# Nanobody variants against the toxin RelE2

The target, the bacterial toxin RelE2: MLPIVWLASASRNLADIVGFIAQDNPAAARKLKTQIEASVLPTAEHPYVFRPGRVAGTRELVAHPNYIVVYRVTARAIEVLRVLHARQQYP

The starting nanobody (VHH): EVQLVESGGGLVQPGRSLTLSCAASGFTVSDAFMGWYRQAPGKQRELVAAIFDGFINYADSVKGRFTISRDNAKNSIYLQMNSLRPEDTALYYCAAVIRDGGPTLYWGQGTQVTVSS

Predicted structure:
């Protein structure tokens, strides 16, 4: 079971998304935060449970129809790299 | 105590259908992030379908063939599997993430689905 580590980039992504929604709908923002955080938990036991990401060496999951989470598997951790809007261009 | 009990697996021919059930106890299914996952022998466990609140997500390989649903009165989730293929052969697991002071993940024991001629 690997620890899940949210890198600063992903934490900032989530904070920005949640903060923007919370200006108009605090309850929806809290629900979305909970949903995104919950969505990554299976990776601790099953690092490859979600599909390969667009960048080699990454994995991605659909946490919400509008949001994807990008992570990578290292020997020591599940590293959460980004939280992106589903239509956001990346890499 | 949180428990998830899967049922409905079996041996079926390609092109047939099965419905899997996951009966939950110790929490309310409408409050949890839940889903179906599968693991074929020698392969990694993979997402099949997830449901949270009003949102549903499917793995690309099952879109259009499988449907996840929730029955709050029976405190259960289901997976309707249509047009089954040999590649769907796997042990199917129900899972739930429950907030009990912090998010905790629970797995069922799994139900076997075998698709073979």
């Amino acid at each position: 079971m690997l620890p899940i580590v949210w890198l600063a980039s992903a934490s900032r992504n989530l904070a920005d998304i949640v903060g923007f929604i919370a200006q108009d709908n605090p309850a929806a923002a809290r629900k979305l935060k909970t949903q995104i955080e919950a969505s990554v938990l299976p990776t601790a036991e099953h690092p490859y449970v979600f599909r390969p990401g667009r960048v080699a060496g990454t994995r991605e999951l659909v946490a919400h129809p509008n949001y994807i989470v990008v992570y990578r598997v290292t020997a020591r951790a599940i590293e959460v790299l980004r939280v992106l809007h589903a239509r956001q261009q990346y890499p | 105590e949180v428990q998830l009990v899967e049922s409905g697996g079996g041996l079926v021919q390609p092109g047939r259908s099965l419905t899997l059930s996951c009966a939950a106890s110790g929490f309310t299914v409408s409050d949890a992030f839940m889903g179906w996952y599968r693991q074929a022998p020698g392969k990694q466990r993979e997402l099949v379908a997830a449901i949270f609140d009003g949102f549903i997500n499917y793995a690309d390989s099952v879109k259009g063939r499988f449907t996840i649903s929730r029955d709050n009165a029976k405190n259960s989730i289901y997976l309707q599997m249509n047009s089954l293929r040999p590649e769907d052969t796997a042990l199917y697991y129900c899972a739930a993430v429950i907030r009990d002071g912090g998010p905790t993940l629970y797995w069922g024991q799994g139900t076997q689905v075998t698709v073979s001629s």

The site on RelE2 centred on a helical stretch from Lys31 to Glu45, where Ala38, Leu41 and Pro42 formed a nonpolar patch among polar residues. It also took in a loop from His46 to Arg51, and a strand from Val62 to His64 followed by Pro65. Residues are numbered sequentially along each chain, so nanobody positions do not follow an antibody numbering scheme.

In the starting complex, the nanobody's CDR1 and CDR3 loops lay against the helical stretch, CDR2 reached both that stretch and the strand, and framework residues covered the target loop. All structures and binding effects described here were predicted by computation, not measured. Each mutant was made from and compared with the baseline, the best design at that point.

## N57F

Replacing Asn57 in CDR2 with phenylalanine greatly reduced predicted binding. The asparagine had rested against target Val62, whereas the mutant could not be placed on the target with confidence. A nonpolar ring might seem a natural partner for valine, but the position probably lacked room for it or needed the polar amide. The starting design remained the baseline.

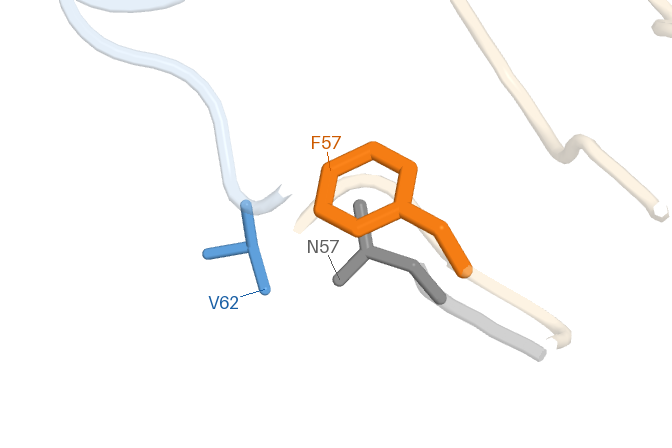
N57F beside target Val62, with the old side chain in gray, the new one in orange and the target in blue. Throughout, dashed lines are the polar contacts of just the one model drawn; the text goes by what most predictions agree on, which may be fewer bonds.

## N57Y

Tyrosine at the same position also made a far poorer predicted binder and was set aside. Where Asn57 had met target Val62, there was again no dependable model of the complex. Adding a hydroxyl did not rescue the ring, which suggested that bulk was the shared problem.

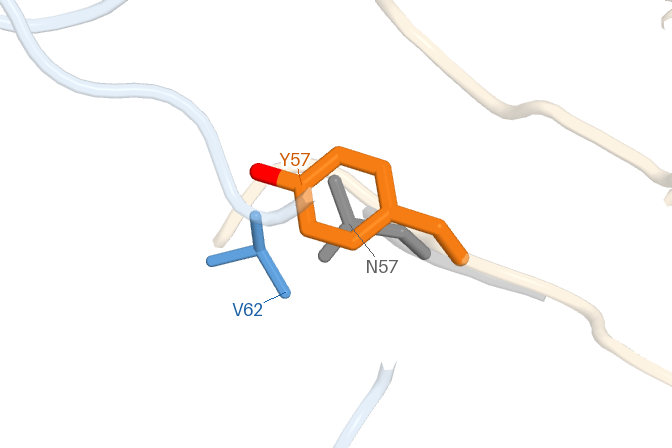
N57Y, shown with target Val62.

## F33Y

Computed binding went up when Phe33 in CDR1 became tyrosine. Both rings lay against target Gln35, Ala38 and Ser39, so the contacts alone did not explain the gain. A hydroxyl may have suited this partly polar surface, although no new hydrogen bond was identified. F33Y entered the baseline.

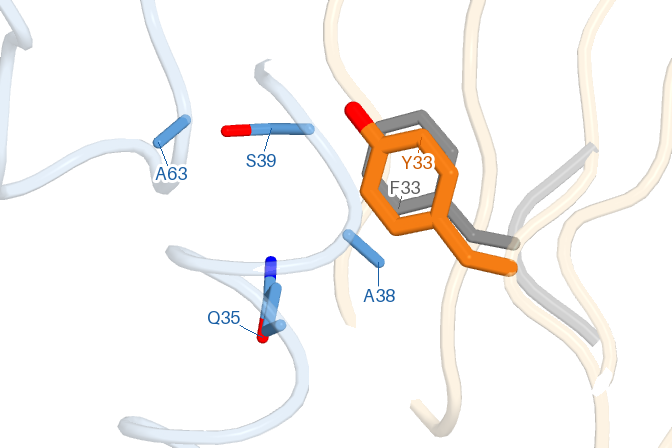
F33Y among target Gln35, Ala38, Ser39 and Ala63.

## V97I

Changing Val97 in CDR3 to isoleucine reduced predicted binding. Isoleucine kept valine's contacts with target Ala38 and Leu41 and reached Pro42 as well. However, binder Tyr33 lost its contact with target Ala38, and binder Tyr37 lost its contact with target Pro42. The extra carbon appeared to crowd its neighbours off the patch, and valine was retained.

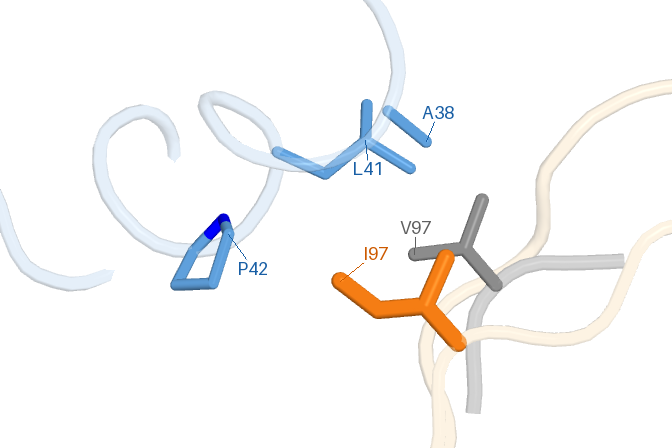
V97I with target Ala38, Leu41 and Pro42.

## L105Y

With tyrosine in place of Leu105 in CDR3, computed binding went down sharply. Leucine had sat against target Leu41 and Pro42, and the mutant yielded no reliable bound arrangement. A long, rigid ring with a polar tip probably fitted this nonpolar spot less well than a branched aliphatic chain. The baseline kept Leu105.

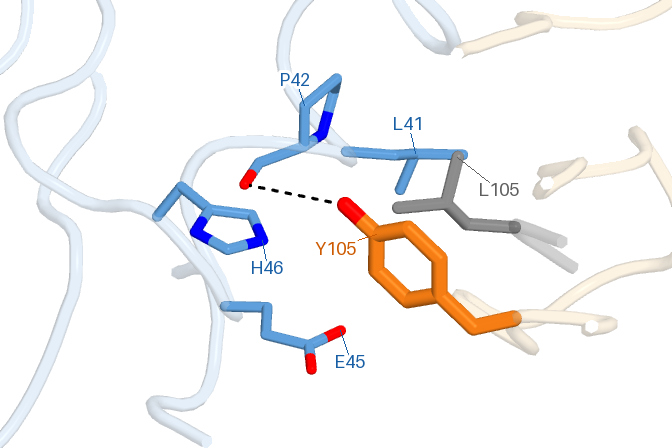
L105Y near target Leu41, Pro42, Glu45 and His46.

## I56N

Predicted binding was essentially unchanged by exchanging Ile56 in CDR2 for asparagine. Isoleucine had only grazed target Pro65, and asparagine made no consistent contact with the target. The position seemed peripheral enough to accept a switch from nonpolar to polar. The edit was not carried forward.

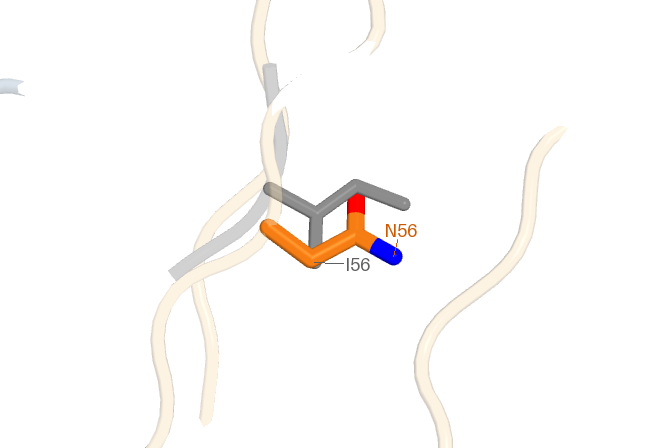
I56N, with no target residue close enough to be drawn.

## L105A

Trimming binder Leu105 to alanine gave a much poorer predicted binder, and the baseline stood. No trustworthy complex was obtained, but a methyl group would be unlikely to cover target Leu41 and Pro42 as leucine had. Together with the tyrosine result, this suggested a need for a nonpolar side chain of intermediate size.

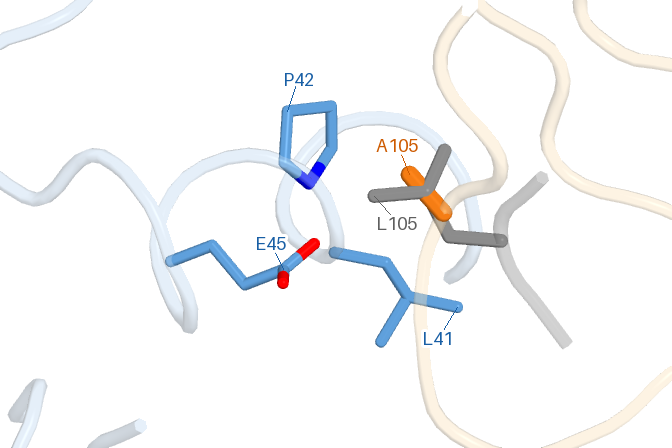
L105A alongside target Leu41, Pro42 and Glu45.

## V97R

Arginine in place of binder Val97 reduced predicted binding severely. Valine had nestled against target Ala38 and Leu41, while the mutant's placement was uncertain. A position that had disfavored even isoleucine was unlikely to hold a much longer side chain, especially one whose charge would face nonpolar groups. The edit was dropped.

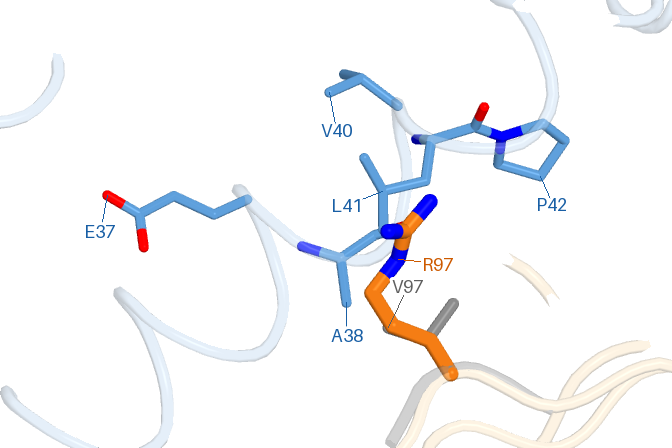
V97R laid onto the earlier design's pose, with target Glu37, Ala38, Val40, Leu41 and Pro42.

## P103L

Substituting leucine for Pro103 in CDR3 improved predicted binding. Proline had touched target Leu41, whereas leucine lay against target Glu37 and Ala38. Binder Arg99 also gained a hydrogen bond to target Thr34.

Leucine reaches farther than proline and frees the backbone from proline's ring, so the gain may have come from its own packing, from a resettling of the loop, or from both. The baseline became F33Y+P103L.

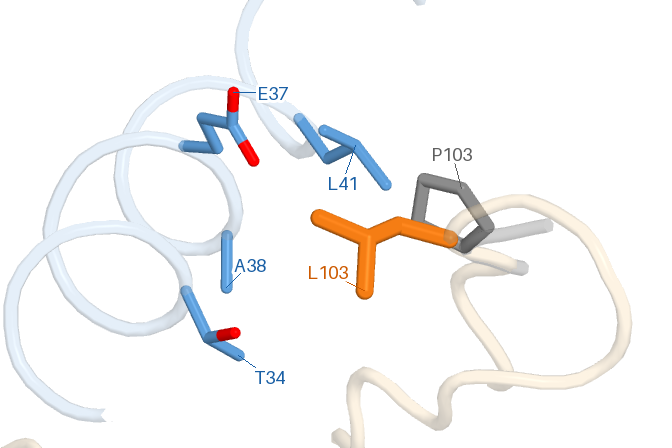
P103L with target Thr34, Glu37, Ala38 and Leu41.

## L103I

Computed binding went down when the new Leu103 was changed to isoleucine. The side chain gave up target Glu37 and Ala38 and touched Leu41 instead, as proline had. Since the two isomers are similarly hydrophobic, shape was the likely cause: isoleucine branches closer to the backbone and places its bulk differently. Leucine stayed.

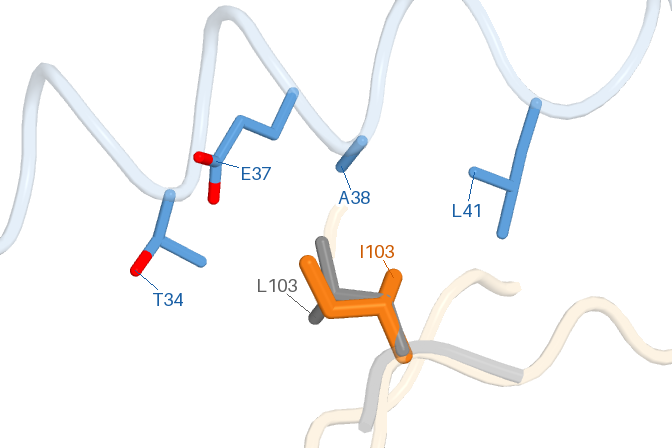
L103I next to target Thr34, Glu37, Ala38 and Leu41.

## Y33N

The mutant with asparagine for binder Tyr33 was a far poorer predicted binder and was not kept. Tyrosine had spanned target Gln35, Ala38 and Ser39, and without it no convincing binding mode emerged. Polarity alone was apparently insufficient here, probably because a short amide could not replace the broad face of a ring.

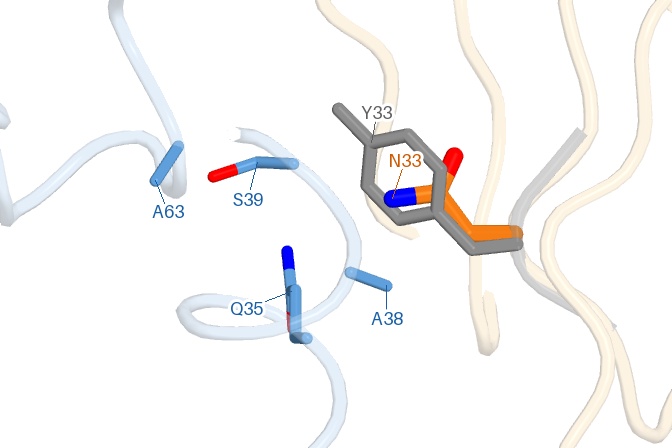
Y33N laid onto the earlier design's pose, with target Gln35, Ala38, Ser39 and Ala63.

## Y33H

Histidine at binder position 33 left predicted binding about the same. Its smaller ring kept tyrosine's contacts with target Ala38 and Ser39, though not the one with Gln35. Taken with phenylalanine and asparagine, this pointed to a preference for an aromatic ring with some polar character. Tyr33 remained in the baseline.

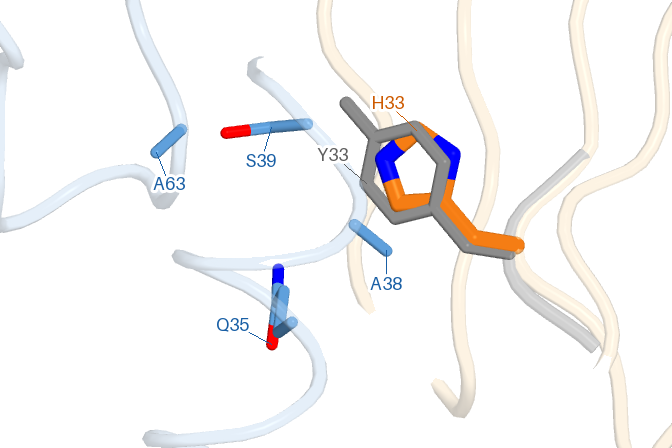
Y33H among target Gln35, Ala38, Ser39 and Ala63.

## F55Y

Computed binding held roughly steady when Phe55 in CDR2 became tyrosine. Either ring rested on target His64 and Pro65, and the hydroxyl added no contact. The substitution that had helped at position 33 was thus neutral here, where the ring itself seemed to do the work. Phenylalanine was retained.

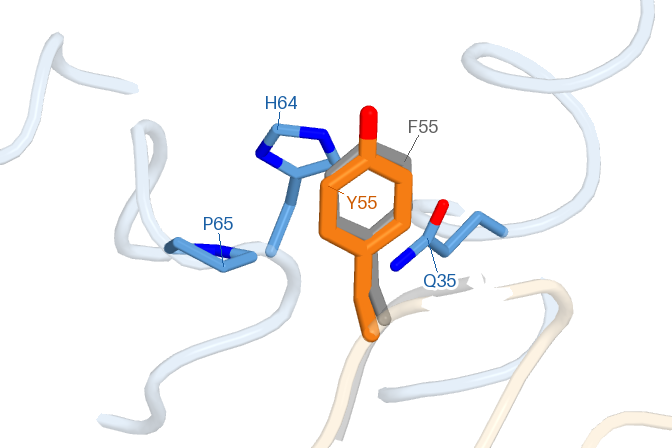
F55Y with target Gln35, His64 and Pro65.

## T104V

Swapping Thr104 in CDR3 for valine made neither a better nor a poorer predicted binder. These similarly shaped side chains both only brushed target Leu41. Although its neighbours on either side packed against the target, this residue appeared to contribute little directly. The baseline did not change.

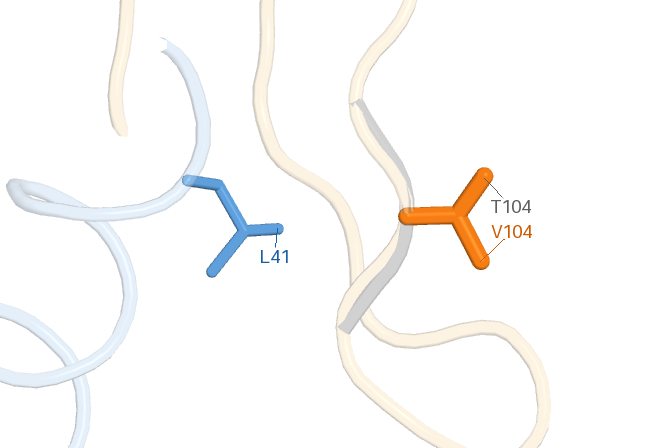
T104V near target Leu41.

## V97E

Glutamate in place of binder Val97 caused a large drop in computed binding and was rejected. Valine's fit against target Ala38 and Leu41 gave way to a complex too uncertain to interpret. With both charges strongly disfavored and isoleucine also a setback, the position appeared to need a small nonpolar residue.

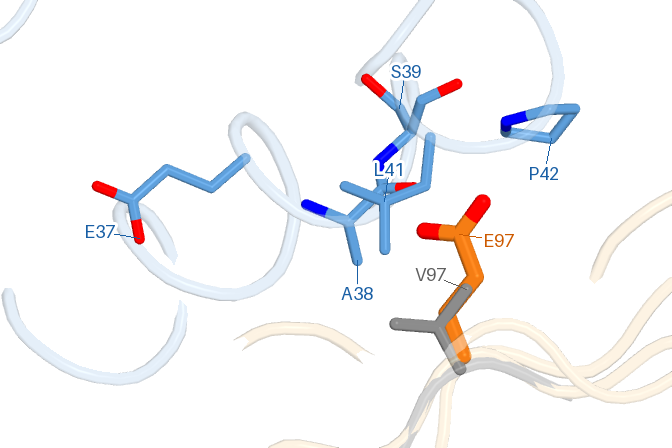
V97E laid onto the earlier design's pose, with target Glu37, Ala38, Ser39, Leu41 and Pro42.

## F55R

Predicted binding was greatly reduced by turning binder Phe55 into arginine. The ring's packing against target His64 and Pro65 disappeared, and arginine found no lasting partner. Binder Asn57 also lost its contact with target Val62, and framework Arg45 lost its hydrogen bond to target His46. These wider losses suggested that a ring here helped seat the whole nanobody. Phe55 stayed.

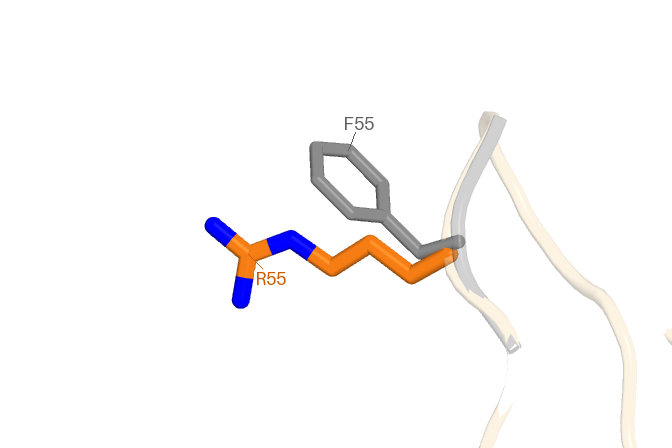
F55R with the old binder laid onto the new pose and no target residue close enough to be drawn.

## F52L

Leucine in place of Phe52 in CDR2 produced a poorer predicted binder. Phenylalanine had contacted target Lys31 and Gln35, while leucine reached only Gln35. Binder Leu103 picked up a contact with target Leu41, but this did not compensate. The larger ring was probably needed to reach the lysine, and the edit was not adopted.

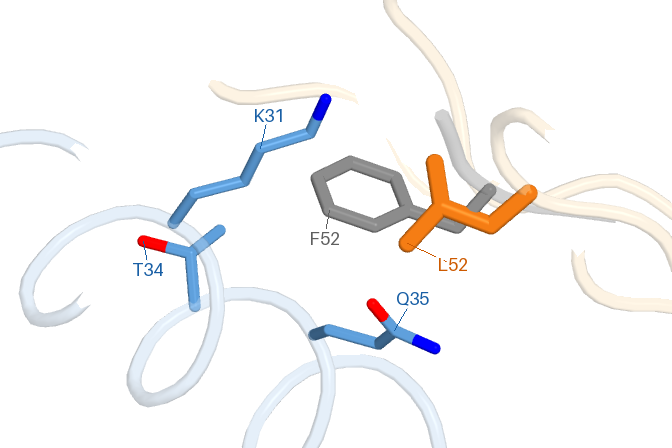
F52L beside target Lys31, Thr34 and Gln35.

## F33Y+P103L

The best design overall was F33Y+P103L: EVQLVESGGGLVQPGRSLTLSCAASGFTVSDAYMGWYRQAPGKQRELVAAIFDGFINYADSVKGRFTISRDNAKNSIYLQMNSLRPEDTALYYCAAVIRDGGLTLYWGQGTQVTVSS

It was a far better predicted binder than the starting nanobody, and its interface was modelled with confidence. The model also showed salt bridges absent from the starting complex, from binder Arg99 to target Glu37 and from binder Asp60 to target Arg51. Neither could be assigned to a particular edit.

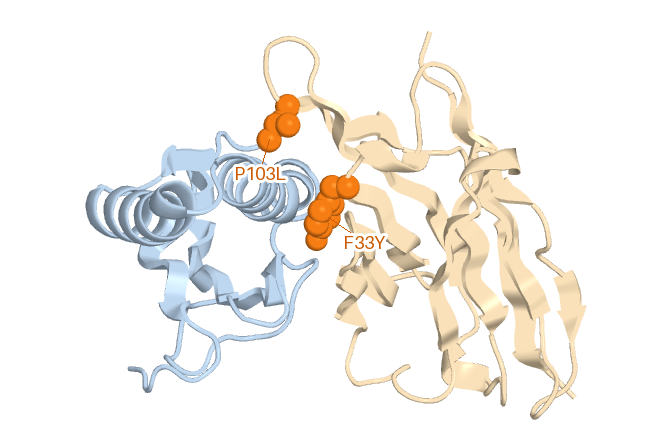
The whole final complex, with RelE2 in pale blue, the nanobody in pale orange and the F33Y+P103L side chains as orange spheres.

## What RelE2 wants from a binder

Around target Ala38, Leu41 and Pro42, the predictions favored closely fitted aliphatic side chains in CDR3: valine at 97 and leucine at 103 and 105. They argued against extra bulk or charge at 97, proline or isoleucine at 103, and residues as small as alanine or as large as tyrosine at 105.

In the other binder loops, they favored a polar aromatic ring, tyrosine or histidine, at 33 over target Ala38 and Ser39. Phenylalanine was preferred to leucine at 52, against target Lys31 and Gln35, and either phenylalanine or tyrosine suited 55, against target His64 and Pro65. Binder positions 56 and 104 each tolerated the one substitution tried.

The framework supplied much of the remaining modelled interface. Binder Tyr37 and Gln44 provided packing, Arg45 and Trp107 hydrogen-bonded to target His46 and Glu45 respectively, and binder Leu47 paired its backbone with that of target Val49. These residues and the binder's salt-bridging Asp53, Asp60 and Arg99 were never varied, so their importance was untested.

Overall, the predictions favored matching side-chain shape to each spot over adding bulk or hydrophobicity. The clearest things to avoid were removing the ring at binder position 33 or 55, putting a ring in place of Asn57, placing a charge at 97, and markedly resizing Leu105.